# Nanobody variants against a DUF982 domain-containing protein

Our target is a DUF982 domain-containing protein from Hyphomicrobiales.

Target sequence: MNHGRFDEPVTILVGMGFPARIENAMEAYALLQDWPALQRSGAHTLALNACKAGVAGDVDPETVRATLIAFARRNDILVENTGPLPHGTDAGAGSGRSSFP

Starting nanobody, numbered sequentially along the chain: EVQLVESGGGLVQPGGSLTLSCAASGSTDNILVMAWYRQAPGKKRELVAGIHDGNITAYMDSVKGRFTISRDNAKNSVYLQMNSLRAEDTAVYYCTAIIYDPPAGARYMEWGQGTLVTVSS

Backbone model:
Amino acid sequence: MNHGRFDEPVTILVGMGFPARIENAMEAYALLQDWPALQRSGAHTLALNACKAGVAGDVDPETVRATLIAFARRNDILVENTGPLPHGTDAGAGSGRSSFP
Amino acid sequence: EVQLVESGGGLVQPGGSLTLSCAASGSTDNILVMAWYRQAPGKKRELVAGIHDGNITAYMDSVKGRFTISRDNAKNSVYLQMNSLRAEDTAVYYCTAIIYDPPAGARYMEWGQGTLVTVSS
């Protein structure tokens, strides 16, 4: 069943620092339900509620994905799917991965 | 940057053994985790085994007791010893690394090109 599948996986560090690839709202919901109680925060609550809504079909999968990414960044457990890349919005904008001021 | 090169894939009979190798080169000082993923036709890519600093390891349930991940820090290499192979283990196996990039303050995942393991009688 591919309902609720993200366009791209979200990779986060779990347990002893091992990667988990999260590909849909149901997987995200299961992970957040098992989250350690002492590490739960407002960000956890927002992410859990978004995942629950995504499983129910009330929120689109990419909104769930964005909320999961925000949670992962706030908890310093996000793993980017690609290495450092130029971050410009077009050919001449933005900074590269090793740019200097 | 980190480059990952896999080797050791091939054709093997059910019940056989195979050792996969992955050599990391480049800026390897910031590798946090090395791991093996696999992808069979029509299936999602799945974590097979990983190894963290201090030789902490993790395995997917279906390979526990059959596969062993190990690391040789002197060679910046990780190995996957695969014993008691089954047809279901047929897949392209990918070496991966999670690397901390201090300038960006971020982690990213690098992938090798993959090595095919075929388990067939």
């Amino acid at each position: 069943m591919n309902h609720g599948r993200f366009d791209e996986p979200v990779t986060i560090l779990v347990g002893m620092g091992f990667p988990a690839r999260i590909e849909n709202a149901m997987e995200a919901y299961a992970l957040l339900q098992d989250w350690p109680a002492l590490q739960r925060s407002g960000a956890h609550t927002l992410a859990l509620n978004a995942c629950k809504a995504g499983v129910a079909g009330d929120v689109d999968p990419e909104t769930v994905r964005a909320t999961l990414i925000a949670f992962a960044r706030r908890n310093d457990i996000l793993v980017e799917n690609t290495g450092p890349l130029p971050h410009g919005t077009d050919a001449g904008a933005g900074s590269g991965r090793s740019s200097f001021p | 940057e980190v480059q990952l090169v896999e080797s050791g894939g091939g054709l093997v009979q059910p019940g056989g053994s195979l050792t996969l190798s992955c050599a990391a080169s480049g800026s390897t000082d910031n590798i946090l985790v090395m791991a093996w993923y696999r992808q069979a036709p029509g299936k999602k890519r799945e974590l097979v085994a990983g190894i963290h600093d201090g030789n902490i390891t993790a395995y997917m349930d279906s390979v526990k007791g059959r596969f062993t991940i190990s690391r040789d820090n002197a060679k910046n290499s990780v190995y996957l010893q695969m014993n008691s192979l089954r047809a279901e283990d047929t897949a392209v196996y990918y070496c991966t690394a999670i690397i901390y990039d201090p300038p960006a303050g971020a982690r990213y995942m690098e992938w090798g090109q993959g090595t095919l393991v075929t388990v067939s009688s």

Every structure and every effect on binding that we discuss is computed, not measured.

## I51->F

We begin in CDR2 with I51->F, which is predicted to weaken binding. The original isoleucine only grazes target F18, and with phenylalanine the complex cannot be modelled with confidence. So slight a contact does not explain the loss, though the ring may fit poorly within the nanobody itself. The starting design remains the parent, meaning the best design so far.

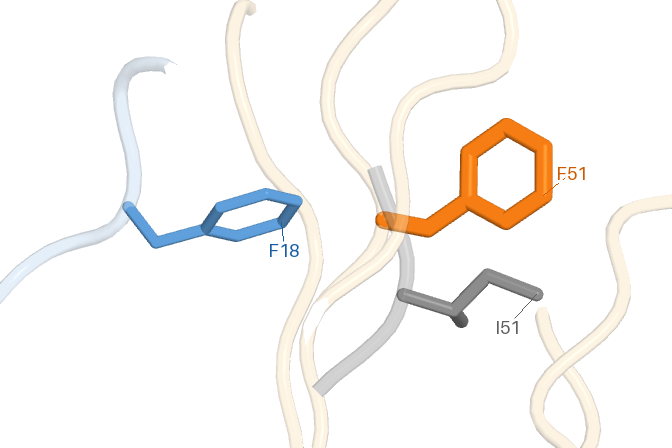
I51->F near target F18, with the old side chain in gray, the new one in orange and the target in blue. Throughout, dashed lines are the polar contacts of just the one model drawn; a bond that most other predictions lack is treated as absent in the text.

## Y108->R

Moving to CDR3, we have Y108->R, and it is expected to hurt. The tyrosine lies against E80, T82, G83 and P84 in a target loop. The variant has no reliable placement, so we can only infer that a flexible, charged chain is a poor stand-in for a broad ring. We keep tyrosine.

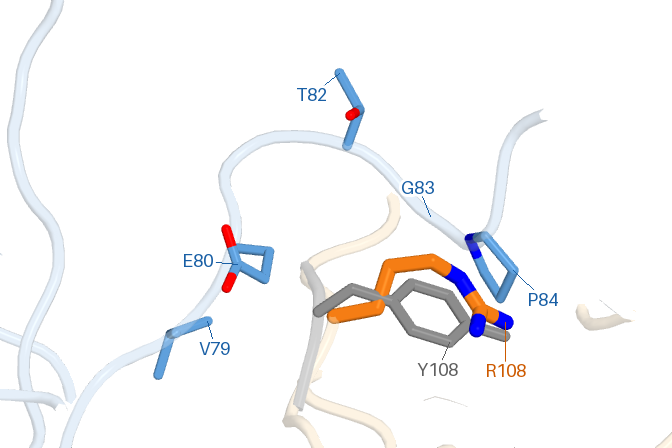
Y108->R laid onto the parent's pose, beside target V79, E80, T82, G83 and P84.

## R107->A

Next door, R107->A is predicted to diminish binding. Consider how much this arginine does. It rests against target L13, D76 and V79, forms a salt bridge with D76 and hydrogen-bonds to that residue's backbone, while its own backbone pairs with target E80. Alanine has neither the reach nor the charge, which may be why no convincing complex emerges. Arginine stays.

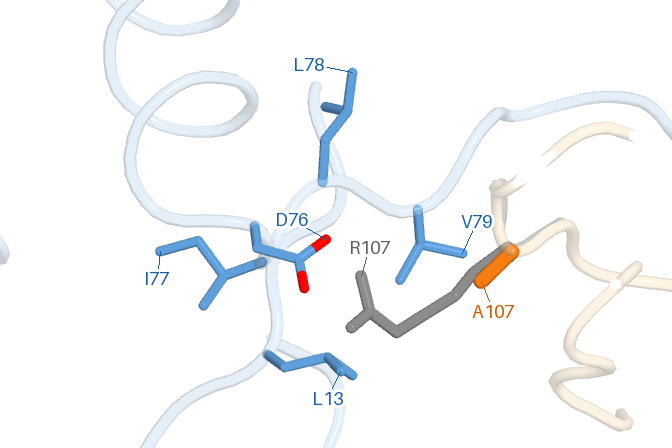
R107->A superimposed on the parent's pose, with target L13 and D76 through V79.

## H52->K

Back in CDR2, H52->K is predicted to boost binding greatly. Histidine hydrogen-bonds to the backbone of target M16 and leans on target F18, and lysine does just the same, so the contacts alone do not explain the gain. Perhaps a flexible chain ending in a positive charge meets the backbone carbonyl more favorably. This variant becomes the parent.

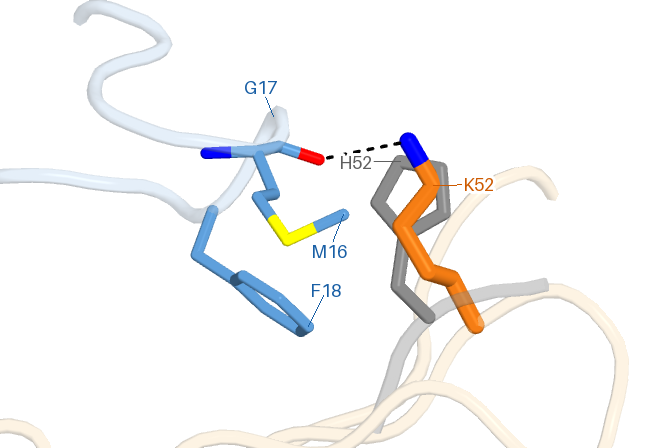
H52->K beside target M16, G17 and F18.

## R107->S

On that new parent, the CDR3 substitution R107->S is inferior by the score. Serine still touches target V79 and makes backbone-to-backbone hydrogen bonds with target L78 and E80, but it gives up arginine's contacts with L13 and D76.

The nanobody also shifts. Its L47, I98 and Y100 gain contacts with target F18, L13 and D76, respectively, while its Y37 leaves target P19 and R21 and its K44 loses a salt bridge to target E27. The gains apparently fail to cover the losses, and we retain arginine.

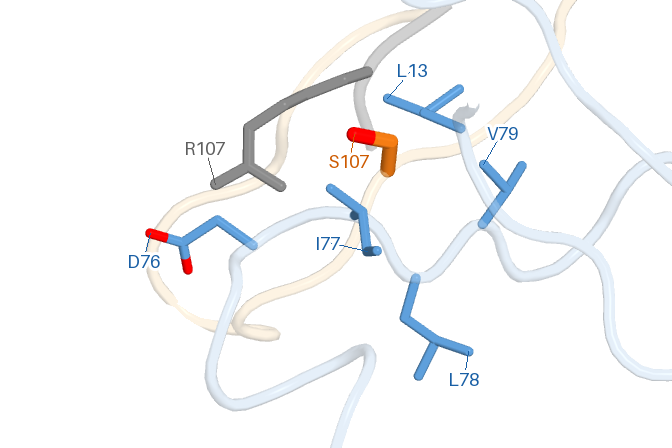
R107->S with target L13 and D76 through V79.

## I98->L

What about an isomer? I98->L, in CDR3, is predicted to weaken binding. Isoleucine touches both P19 and V79 on the target, whereas leucine keeps only V79, and the binder's Y37 loses touch with P19 too. The two side chains are the same size, so the position of the branch probably matters. The parent is unchanged.

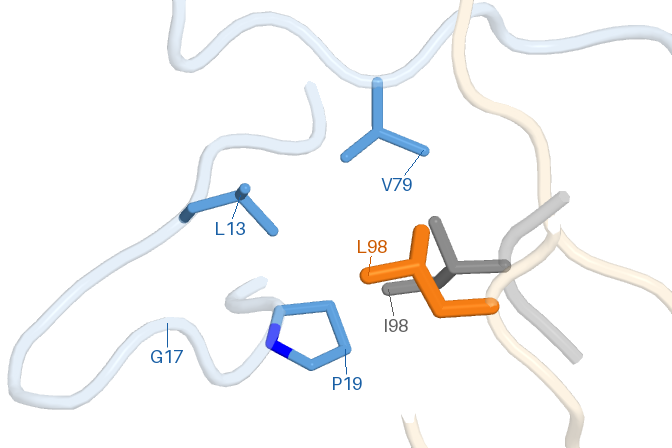
I98->L among target L13, G17, P19 and V79.

## Y108->L

Y108->L puts an aliphatic side chain at this CDR3 position, and it is expected to hurt. In this parent, tyrosine covers target E80, T82 and G83; leucine reaches only E80. The binder moves, and its M109 gains a backbone hydrogen bond to target T82. Hydrophobic character alone seems insufficient for this loop, so the ring stays.

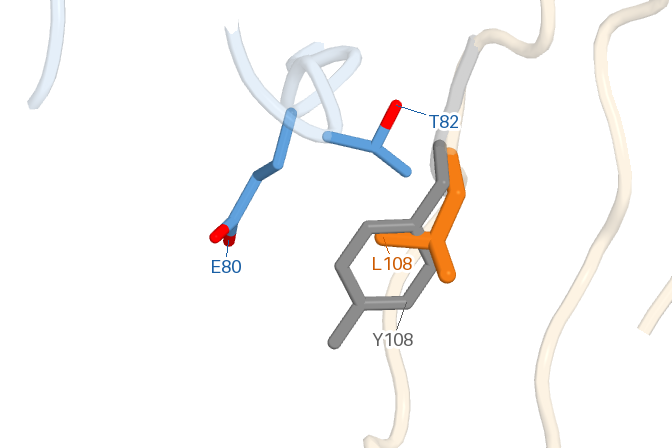
Y108->L near target E80 and T82, with the parent laid onto the variant's pose.

## M109->L

One residue further along CDR3, M109->L is predicted to strengthen binding. Methionine sits against target P19. Leucine instead meets target T11 and V79, while preserving the backbone hydrogen bond to target E80. A plausible reading is that a compact, branched hydrophobe fits this spot more snugly and has less flexibility to lose. We carry L109 forward alongside K52.

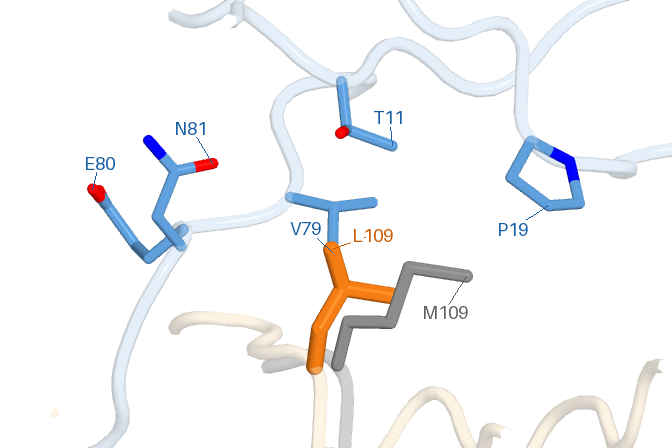
M109->L with target T11, P19, V79, E80 and N81.

## V33->Y

Now we turn to CDR1, where V33->Y is predicted to diminish binding sharply. Valine touches target F18, and tyrosine extends to P19 as well. Its neighbors readjust: binder K52 gains contact with target M16 and G17, but binder Y37 loses target P19 and binder I56 loses M16. The large ring may be crowding a patch that was already well filled. We stay with valine.

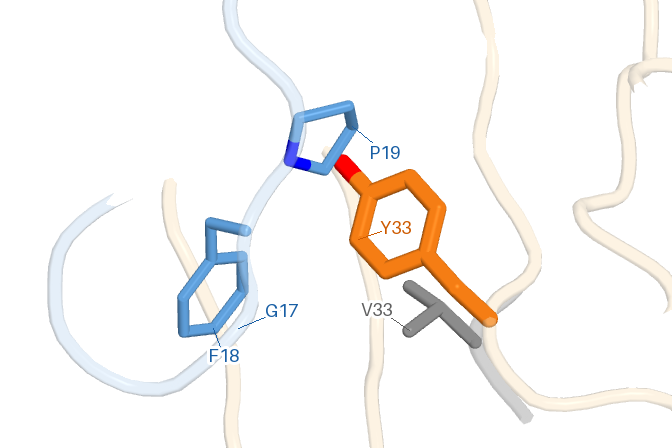
V33->Y against target G17, F18 and P19.

## R107->N

Returning to CDR3, R107->N is far inferior by the score. We have no trustworthy model of this complex. Asparagine can form hydrogen bonds, but it is short and neutral, and is unlikely to reproduce arginine's salt bridge to target D76 or its reach to target L13. Together with alanine and serine, it suggests that this site favors length and positive charge. R107 remains.

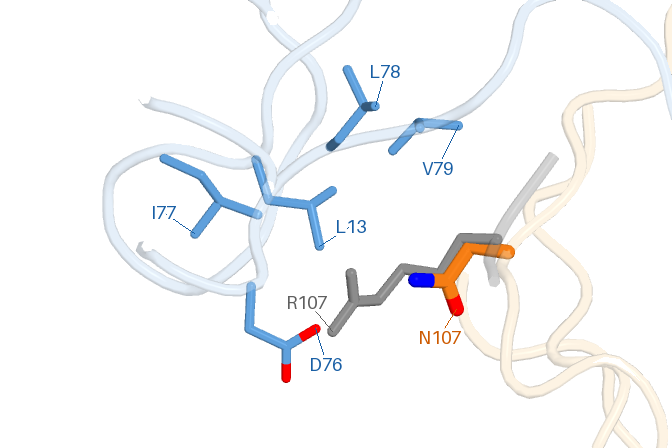
R107->N placed on the parent's pose, beside target L13 and D76 through V79.

## L109->R

L109->R introduces a charge into CDR3 and is expected to hurt badly. Leucine nestles against target T11 and V79, while the arginine variant cannot be positioned with any certainty. Burying a charged group against that largely nonpolar surface would probably be costly. The parent keeps its leucine.

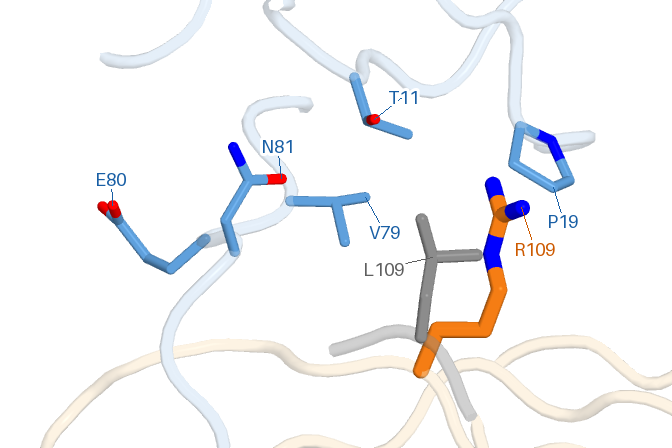
L109->R near target T11, P19, V79, E80 and N81.

## L109->F

Suppose the same position becomes aromatic. L109->F is predicted to weaken binding substantially. Phenylalanine keeps target T11 and V79 and adds P19, but notice what happens nearby: binder R107 loses its contact with target L13 and its hydrogen bond to the backbone of target L78. The extra bulk seems to come at that arginine's expense, so we keep leucine.

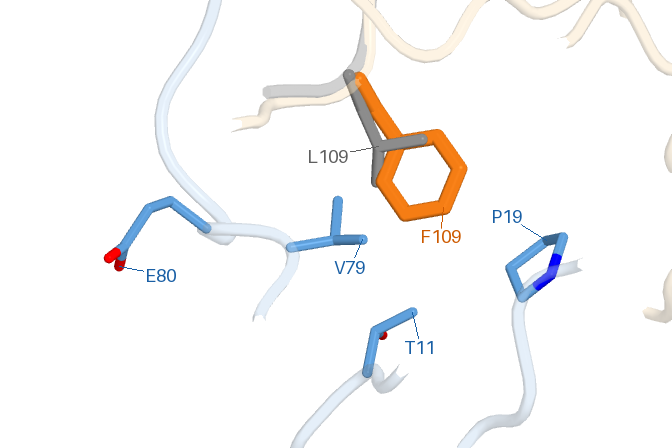
L109->F with target T11, P19, V79 and E80, the parent overlaid on the variant's pose.

## V33->T

In CDR1, V33->T exchanges a methyl group for a hydroxyl, and the variant is inferior by the score. Threonine touches target F18 as valine does, and binder Y37 even gains a hydrogen bond to the backbone of target P19. These contacts offer no clear explanation, although a polar group may be less welcome beside the target's phenyl ring. Valine stays.

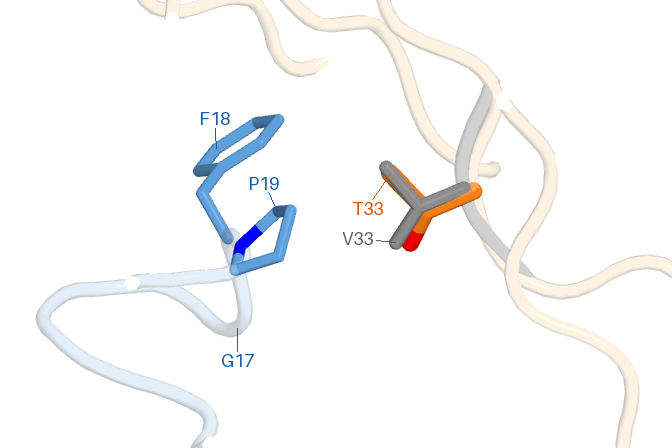
V33->T beside target G17, F18 and P19.

## A58->H

A58->H, in CDR2, is expected to help. Both side chains contact target F18, but histidine offers a ring where alanine has only a methyl group. The binder's framework residue L47 also comes into contact with target P19. Fuller coverage of this target strand may account for the gain, and H58 joins K52 and L109 in the parent.

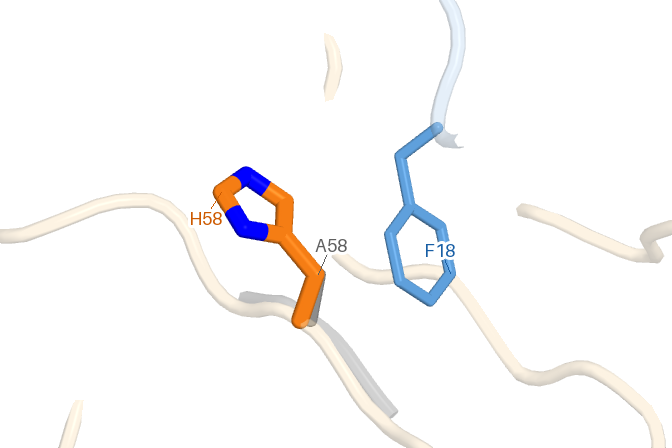
A58->H next to target F18.

## Y108->R with K52, H58 and L109

We meet Y108->R again on the updated parent, and here it is predicted to diminish binding markedly. Tyrosine spans target E80, T82, G83 and P84, of which arginine retains only T82, forming no salt bridge with E80. The binder shifts, and its framework residues Y37 and R45 lose contact with target R21. The ring may therefore help seat the whole nanobody, and we keep it.

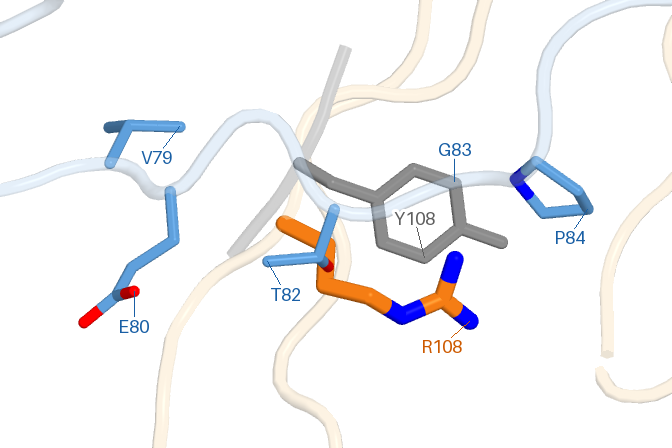
Y108->R with target V79, E80, T82, G83 and P84.

## Y108->K

At the same position, Y108->K is far inferior by the score. Lysine merely brushes target V79, E80 and T82. As the binder moves, its L109 gains a backbone hydrogen bond to target T82, but its L47, D101 and L109 part from target P19, P84 and T11, respectively. Like arginine and leucine, lysine appears unable to replace tyrosine's flat surface. The parent stands.

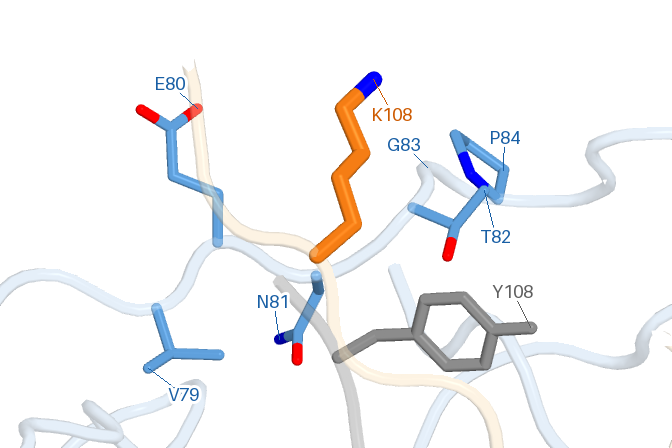
Y108->K alongside the target loop from V79 to P84.

## H52->K/A58->H/M109->L

The top-ranked design in this series carries H52->K/A58->H/M109->L. Together, these substitutions are predicted to strengthen binding greatly over the start, although the interface is modelled with only moderate confidence.

Final sequence: EVQLVESGGGLVQPGGSLTLSCAASGSTDNILVMAWYRQAPGKKRELVAGIKDGNITHYMDSVKGRFTISRDNAKNSVYLQMNSLRAEDTAVYYCTAIIYDPPAGARYLEWGQGTLVTVSS

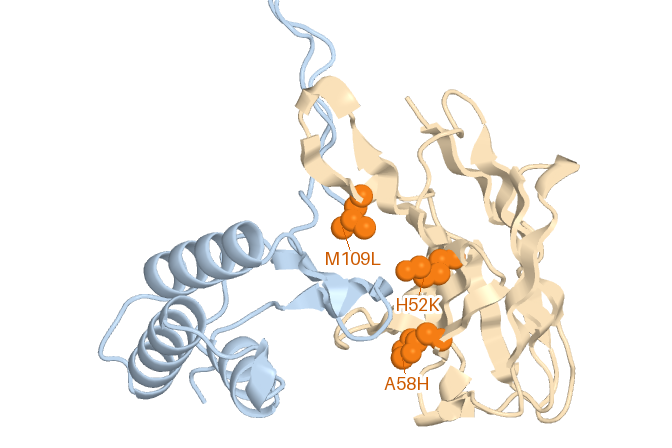
The whole final complex, with the target in pale blue, the binder in pale orange and the side chains from H52->K/A58->H/M109->L as orange spheres.

## What this target wants from a binder

The predictions favor a binder that holds two parts of the target. The first runs from M16 to P19 and centers on F18. Here they prefer a small nonpolar valine at binder position 33, a lysine at 52 that hydrogen-bonds to the target backbone, and a histidine ring at 58. Binder I56 and the framework's Y37 and L47 add packing, and binder K44 pairs with target E27 nearby, though no variant tests those positions.

The second is the target loop from D76 to P84, together with T11 and L13, and CDR3 covers it. The predictions favor a long, positive arginine at binder position 107 for target D76, a broad tyrosine at 108 to lie along the loop, and a compact leucine at 109 against target T11 and V79. Isoleucine at 98 links the two parts by touching target P19 and V79.

As for what to avoid on the binder, the predictions argue against short, neutral residues at 107, aliphatic or positive replacements at 108, positive charge or aromatic bulk at 109, and added size or polarity at 33. They also disfavor phenylalanine at 51 and leucine at 98. Above all, they favor side chains that fit without costing their neighbors contacts.